Mutating a nanobody against a Prevotellaceae lipocalin-like protein

The surface this nanobody covered combined strands, loops and short helices, with hydrophobic side chains lying among polar and acidic ones. It belonged to a lipocalin-like domain-containing protein from Prevotellaceae, and the sequence used may be a single domain. All structures and changes in binding described here were computed, and none was checked by experiment.

Target sequence: MKRYAWLIAIGCMLLTLAACDWESSDNGNLDGFWQMTDVDTLATGGHENVKEQALTWSFQGCILEVRQATHKGTPIYIFKFSHEGDVLKTFNPYLNNRDMEDPLVEDVKDIEPFGFSALSQQFKVLKLTGSRLILQSPTLRLTFRKY

Starting nanobody: QVQLQESGGGLVMTGGSLRLSCAVSGRTSLVIQVAWFRQAPGKEREFVSGMKWSSGSTYSADSVKDRFTISRDKTKNTVYLQMNSLKPEDTAVYYCAAGTIPGLDLALSASYASYWGQGTQVTVSS

Backbone model:
Amino acid sequence: MKRYAWLIAIGCMLLTLAACDWESSDNGNLDGFWQMTDVDTLATGGHENVKEQALTWSFQGCILEVRQATHKGTPIYIFKFSHEGDVLKTFNPYLNNRDMEDPLVEDVKDIEPFGFSALSQQFKVLKLTGSRLILQSPTLRLTFRKY
Amino acid sequence: QVQLQESGGGLVMTGGSLRLSCAVSGRTSLVIQVAWFRQAPGKEREFVSGMKWSSGSTYSADSVKDRFTISRDKTKNTVYLQMNSLKPEDTAVYYCAAGTIPGLDLALSASYASYWGQGTQVTVSS
Repeated sequence: MKRYAWLIAIGCMLLTLAACDWESSDNGNLDGFWQMTDVDTLATGGHENVKEQALTWSFQGCILEVRQATHKGTPIYIFKFSHEGDVLKTFNPYLNNRDMEDPLVEDVKDIEPFGFSALSQQFKVLKLTGSRLILQSPTLRLTFRKY
Repeated sequence: QVQLQESGGGLVMTGGSLRLSCAVSGRTSLVIQVAWFRQAPGKEREFVSGMKWSSGSTYSADSVKDRFTISRDKTKNTVYLQMNSLKPEDTAVYYCAAGTIPGLDLALSASYASYWGQGTQVTVSS
């Protein structure tokens, strides 16, 4: 009985650590600032150029920052992420607003303008070079250029 | 966060013209498209005409494409619907809508709109 409880505790700790607790601060080509340029809708084949909105995804350490880079007073969202092979997972978004004590995002509509459809989202990494990033969610393909 | 205010509705004779205005305010930097919808009594809200914010591309429902023109005044953050050759079947409440979600085209579904105005009545008499 007590041996199983100890193994369960180790298993739970490993699950939490896999979420980013010891991830290296070096994410290779993923690190840095990415501007979203294009969104393709998989179901319809639709295409949207989004350069003017200046939607920026920035990776460093275990943190993804999402914002409009050129507009004052717009929301800034912080996600945790993991990147393993061709899978990028994003989760636990919060609004970066110290006056509101950095509240968790509870409504997916707050982050949908930045290319998300869920509070925890899995993307397939279709391309990742020093200058190009292409992510595919279940509904969208997001194309980025390095800023 | 985004506010939309329609104006310009009213009573007009068949064959006449009206120009509707939609003032867009608040956090307008996330707006990627604006569209006009209309709803006649007892009918579902239907797409009329829309504009993509960044490209300036416009698109209209087949029933109005040769009579209605959507345009934008960038300095006033205002979108217009010029309605010419009006017919009694154009009688409806006209709504302005804004989309902020990339990939969700307002012409495909009203449910993709993130924000709505209160509407302005257009009545076309014979």

Residues are numbered sequentially along each chain, not by an antibody scheme. At the start, the binder's CDR1 loop met target Gln53, Gln68, His71, Gly73, Pro75 and Pro113. CDR2 reached Glu48, Asn49 and Glu52, while CDR3 lay against Val39, Thr41, Val50, Glu112 and Pro113. Each mutant was built from the running best and compared with it.

The first mutant had serine in place of Gly99, a CDR3 residue with no steady target contact. Predicted affinity was essentially unchanged. The serine found no lasting partner either, and although binder Ser54 gained a hydrogen bond to target Gln53, the starting design remained the running best.

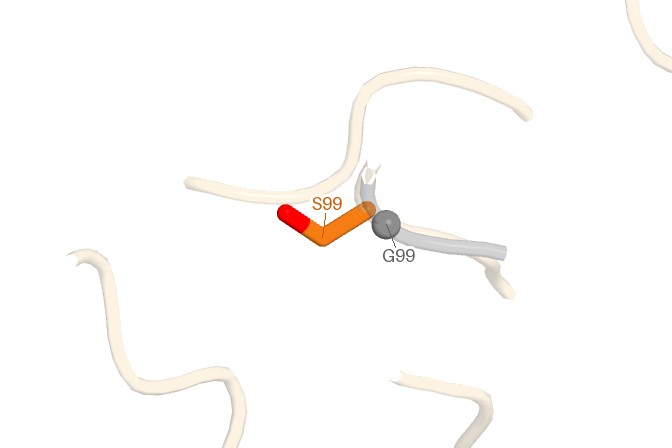
Serine in place of Gly99, with no target residue near enough to draw; close-ups show old side chains in gray, new ones in orange and target residues in blue. In every panel, a dashed line is a polar contact in that particular model; the text goes by what most predictions agree on, which may be fewer bonds.

Next came phenylalanine in place of Leu108, which only grazed target Thr44 from CDR3. Predicted affinity was much lower, and the complex could not be modeled with confidence. So light a contact does not explain the loss, though the rigid ring may have disturbed the loop.

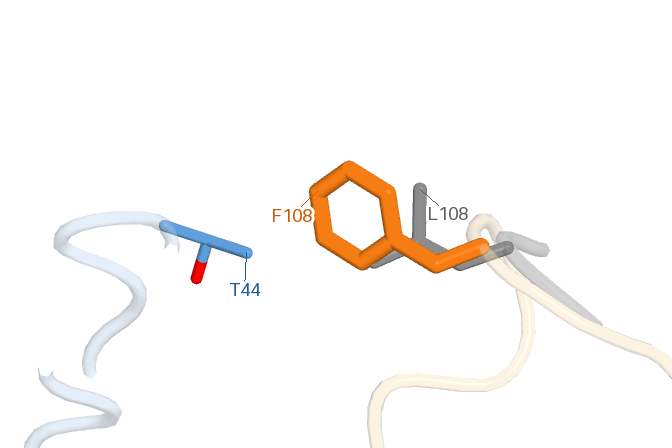
Phenylalanine in place of Leu108, beside target Thr44.

In CDR2, arginine was tried in place of Trp53, which brushed target Glu52. The mutant had lower predicted affinity and no reliable binding orientation. A positive charge near a glutamate looks attractive, but the tryptophan may have been supporting the shape of its own loop.

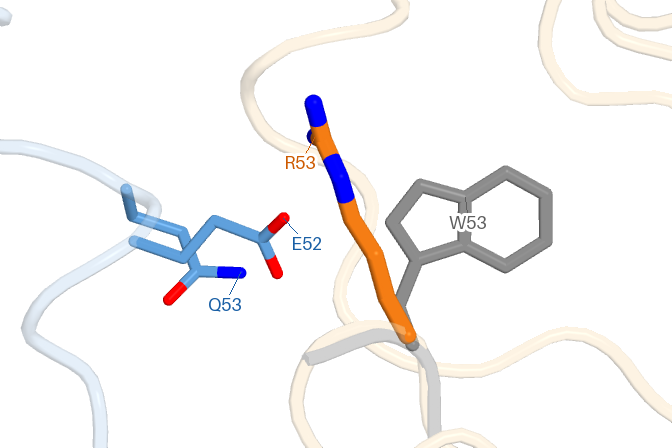
Arginine in place of Trp53, near target Glu52 and Gln53.

Another mutant put lysine in place of Ile101, a CDR3 residue packed against target Glu112. Predicted affinity fell far lower, and the model left the binder's position uncertain. Any attraction to the glutamate apparently could not replace the fit of a compact hydrophobic side chain.

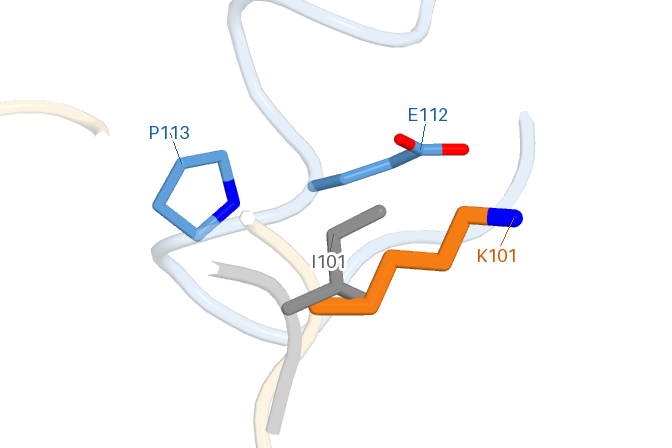
Lysine in place of Ile101, near target Glu112 and Pro113.

The same contact with Glu112 was then probed with leucine in place of Ile101. Again predicted affinity was much lower, with no dependable model of the complex. Leucine matches isoleucine in size and hydrophobicity, so the position probably depended on shape, particularly the branch next to the backbone.

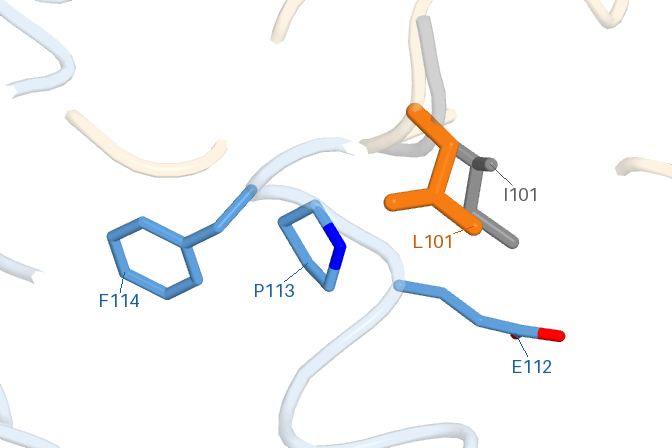
Leucine in place of Ile101, overlaid on the earlier design's pose, with target Glu112, Pro113 and Phe114.

In CDR1, proline was placed instead of Arg27, which hydrogen-bonded to the backbone of target Gly73 and rested on Pro75. Predicted affinity was higher, making this the running best. The proline held no steady contact, but binder Leu30 now packed against target Phe114. By restricting the backbone, proline may have settled the loop into a shape worth more than the arginine's contacts.

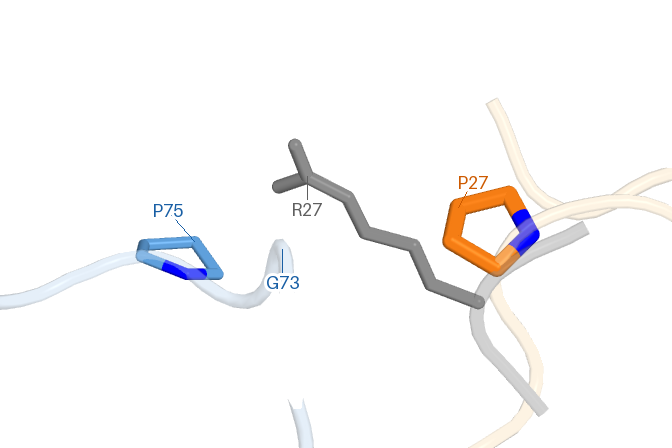
Proline in place of Arg27, near target Gly73 and Pro75.

With Pro27 carried forward, the next mutation was tyrosine in place of Ser29. This CDR1 serine hydrogen-bonded to target Gln68 through both backbone and side chain, and lay against His71. The result was a far lower predicted affinity and no trustworthy arrangement of the two proteins. A large ring probably could not fit where the small hydroxyl had.

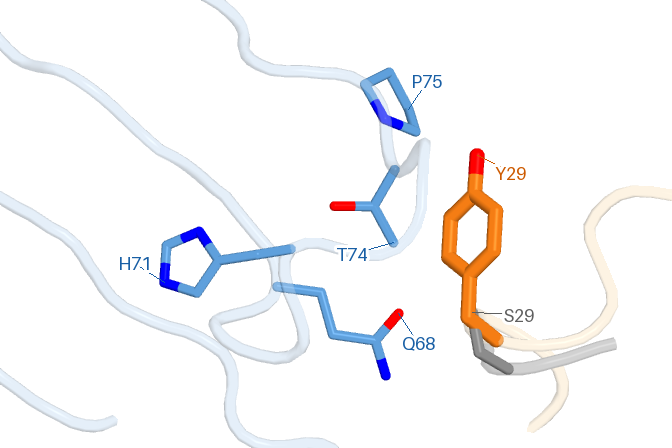
Tyrosine in place of Ser29, with target Gln68, His71, Thr74 and Pro75.

Back in CDR2, phenylalanine went in place of Ser54, which sat against target Glu52. Predicted affinity came out lower. The ring packed on both Glu52 and Gln53, but the salt bridge from binder Lys52 to target Glu48 disappeared. Nonpolar bulk alone seemed a poor trade on this polar patch.

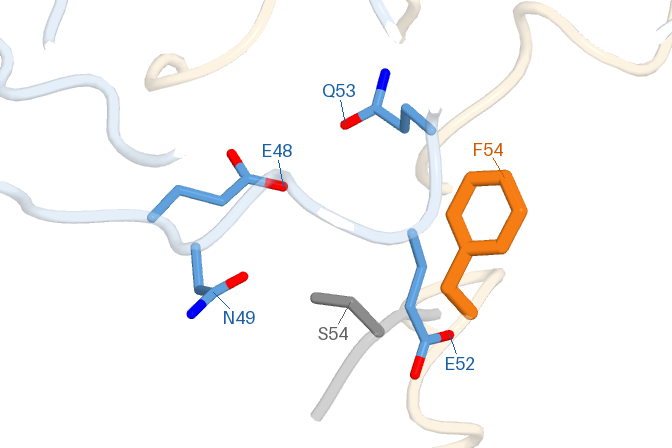
Phenylalanine in place of Ser54, with target Glu48, Asn49, Glu52 and Gln53.

The following mutant carried isoleucine in place of Thr100, a CDR3 residue resting on target Pro113. Its predicted affinity was much lower, and its docking was uncertain. Isoleucine keeps threonine's branching, so the added bulk or the missing hydroxyl may have been responsible.

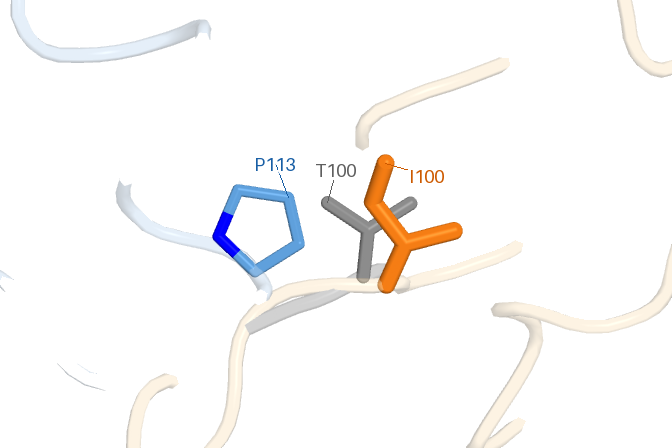
Isoleucine in place of Thr100, beside target Pro113.

Two positions along, leucine was tested in place of Pro102, which packed on target Val39, Val50 and Pro113. This gave lower predicted affinity. Leucine kept Val39 and Pro113 and reached Met36 and Leu55, while binder Leu30 gained target Pro75. However, the Val50 contact went, as did those of binder Ile32 with Gln53 and Thr100 with Pro113. Proline's rigidity probably mattered more than leucine's reach.

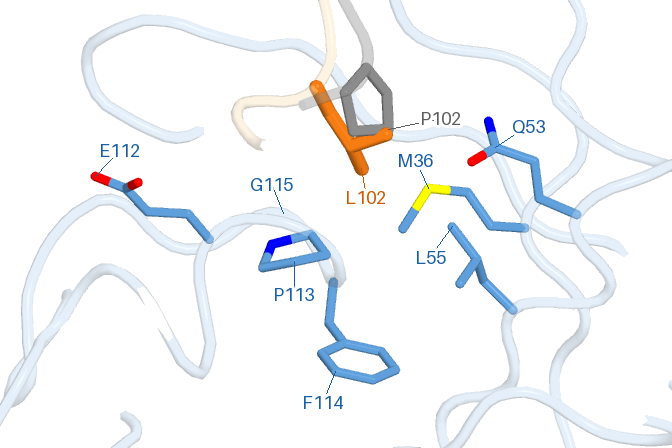
Leucine in place of Pro102, with nearby target residues including Met36, Leu55 and Pro113.

CDR1 then received tyrosine in place of Ile32, which lay against target Gln53. Predicted affinity rose higher, and the mutant became the running best. Tyrosine kept Gln53, packed on Pro113 and hydrogen-bonded to that proline's backbone, plausibly tying two helical parts of the target to one binder residue. Elsewhere, binder Gln1 gained hydrogen bonds to target Asp107 and Asp110, and Leu30 reached Pro75, although Thr100 left Pro113 and Pro102 left Val50.

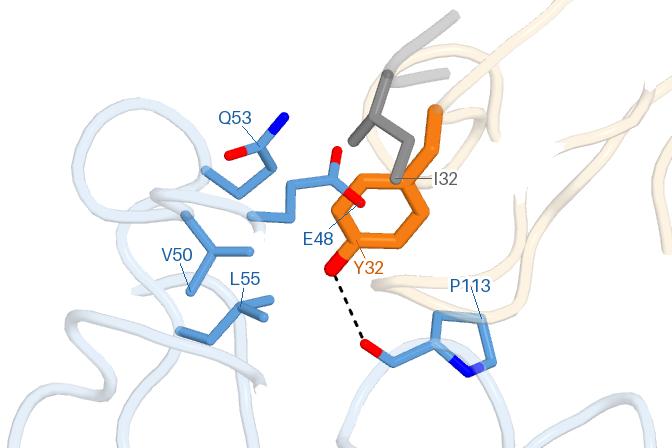
Tyrosine in place of Ile32, with nearby target residues including Gln53 and Pro113.

On the design holding Pro27 and Tyr32, tyrosine was introduced in place of Ser54, by then only skimming target Glu52 and Gln53. Predicted affinity was far higher, and this became the running best. The tyrosine packed on Glu52, Gln53 and His71 and hydrogen-bonded to Gln68 and His71, while binder Leu108 settled against target Thr44. Unlike phenylalanine, it offered a polar tip, which likely anchored the ring among these polar neighbors.

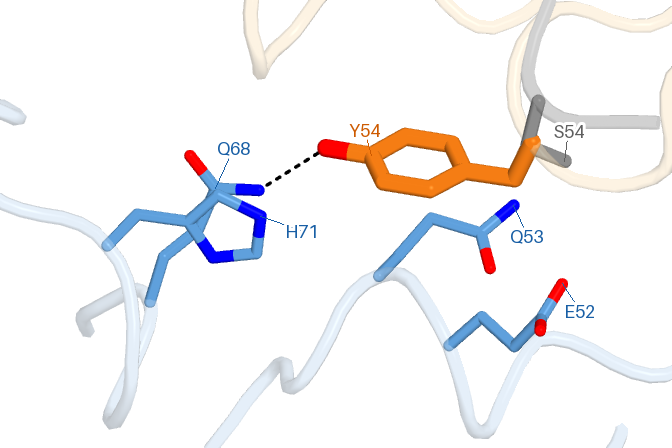
Tyrosine in place of Ser54, with target Glu52, Gln53, Gln68 and His71.

Late in CDR3, tyrosine was tried in place of Ser114, whose backbone hydrogen-bonded to target Lys109. Much lower predicted affinity followed. The ring packed on Lys109, but the backbone bond vanished, along with binder Tyr115's contact with that lysine. Binder Leu30 also left target Pro75, and Tyr54 lost its bond to Gln68, suggesting that the bulk shifted the whole binder.

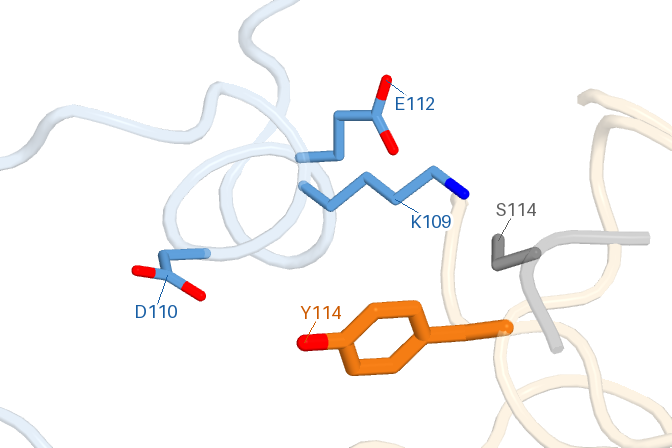
Tyrosine in place of Ser114, with target Lys109, Asp110 and Glu112.

Phenylalanine in place of Tyr54 removed just the hydroxyl from a residue touching target Glu52, Gln53, Gln68 and His71. Predicted affinity was lower. The ring still packed on Glu52 and Gln53 but lost Gln68 and His71 entirely, and binder Leu104 left target Thr41. This comparison pointed to the hydroxyl as an important part of tyrosine's advantage.

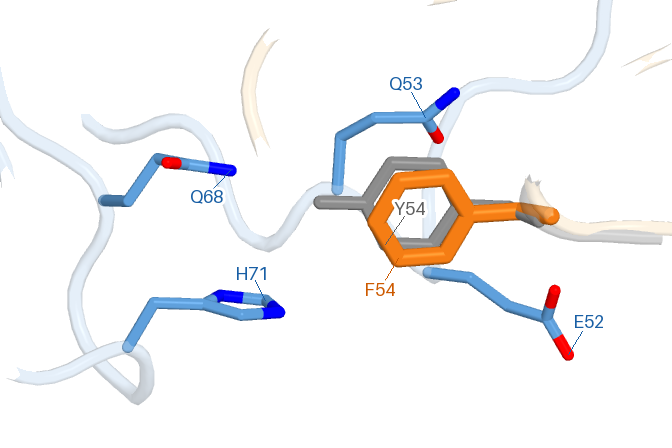
Phenylalanine in place of Tyr54, with target Glu52, Gln53, Gln68 and His71.

Arginine in place of Tyr54 set a long, charged side chain among the same four target residues. Here predicted affinity was far lower. Arginine packed on Glu52 and bonded to its backbone but engaged none of the other three, and binder Leu108 lost target Thr44. Hydrogen-bonding ability apparently needed the ring's shape to be useful here.

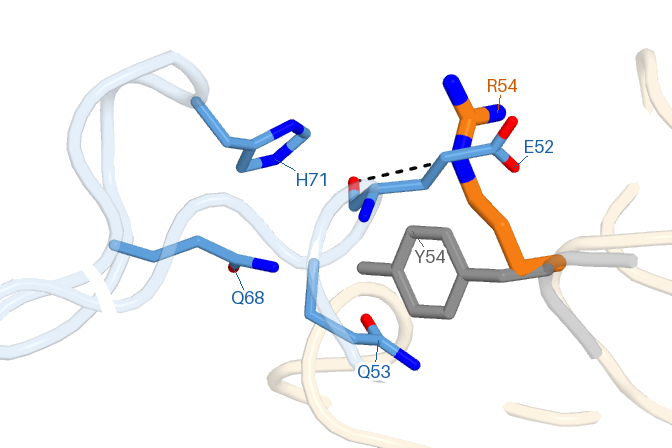
Arginine in place of Tyr54, with target Glu52, Gln53, Gln68 and His71.

In CDR3, alanine was put in place of Leu104, which packed on target Thr41. The mutant showed lower predicted affinity. Alanine scarcely reached the threonine, and a new hydrogen bond from binder Ser114 to target Glu112 did not appear to make up for the lost packing.

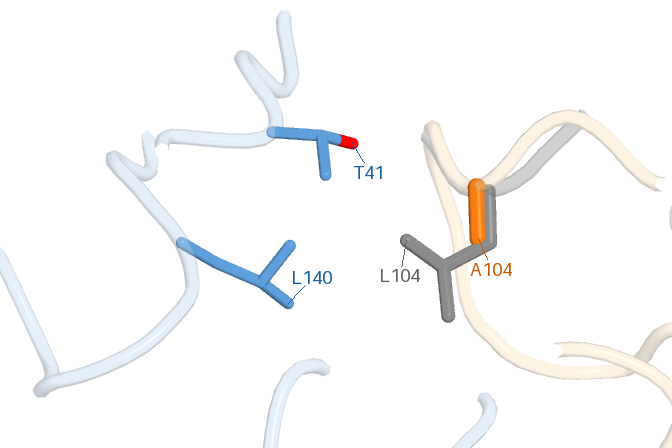
Alanine in place of Leu104, near target Thr41 and Leu140.

CDR1 was revisited with aspartate in place of Ser29, the residue bonded to target Gln68 and resting on His71. Predicted affinity ended up lower. The backbone bond and the His71 contact survived, but the side-chain bond to Gln68 did not. Binder Tyr32 gained target Glu48, while Leu104 lost Thr41. As with tyrosine here, the replacement probably could not reproduce the fit of serine's small, neutral hydroxyl.

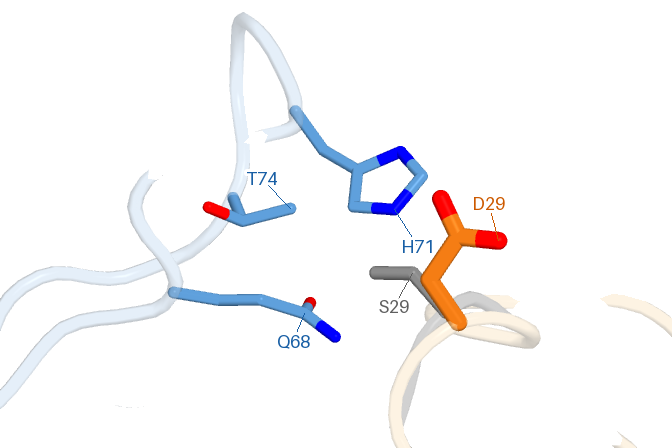
Aspartate in place of Ser29, with target Gln68, His71 and Thr74.

The best design overall carried proline in place of Arg27, tyrosine in place of Ile32 and tyrosine in place of Ser54. Its predicted affinity was far higher than the starting nanobody's, and its interface was modeled with confidence.

Final nanobody: QVQLQESGGGLVMTGGSLRLSCAVSGPTSLVYQVAWFRQAPGKEREFVSGMKWYSGSTYSADSVKDRFTISRDKTKNTVYLQMNSLKPEDTAVYYCAAGTIPGLDLALSASYASYWGQGTQVTVSS

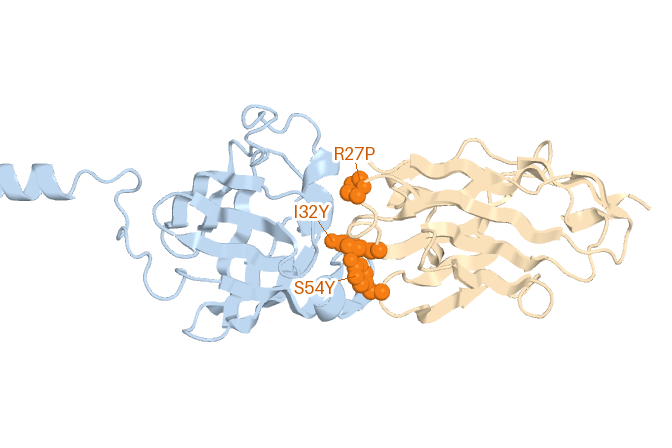
The final complex, with the target in pale blue, the binder in pale orange and the mutated side chains as orange spheres.

For this target, the predictions favored rings that both pack and hydrogen-bond at two binder positions: Tyr54 spanning target Glu52, Gln53, Gln68 and His71, and Tyr32 between Gln53 and Pro113. They favored small serines at binder position 29, beside target Gln68, and at 114, beside Lys109, and proline at 27 and 102, probably for loop shape. Hydrophobic packing came from binder Leu30 on target Pro75, Pro113 and Phe114, Ile101 on Glu112, Leu104 on Thr41 and Leu108 on Thr44, while binder Lys52 supplied a salt bridge to Glu48.

The predictions argued against adding bulk at binder positions 29, 100, 108 and 114, trimming Leu104, swapping Ile101 even for leucine, or dropping the hydroxyl of Tyr54. Nor did nearby glutamates justify new positive charges, which lowered predicted affinity at positions 53, 54 and 101.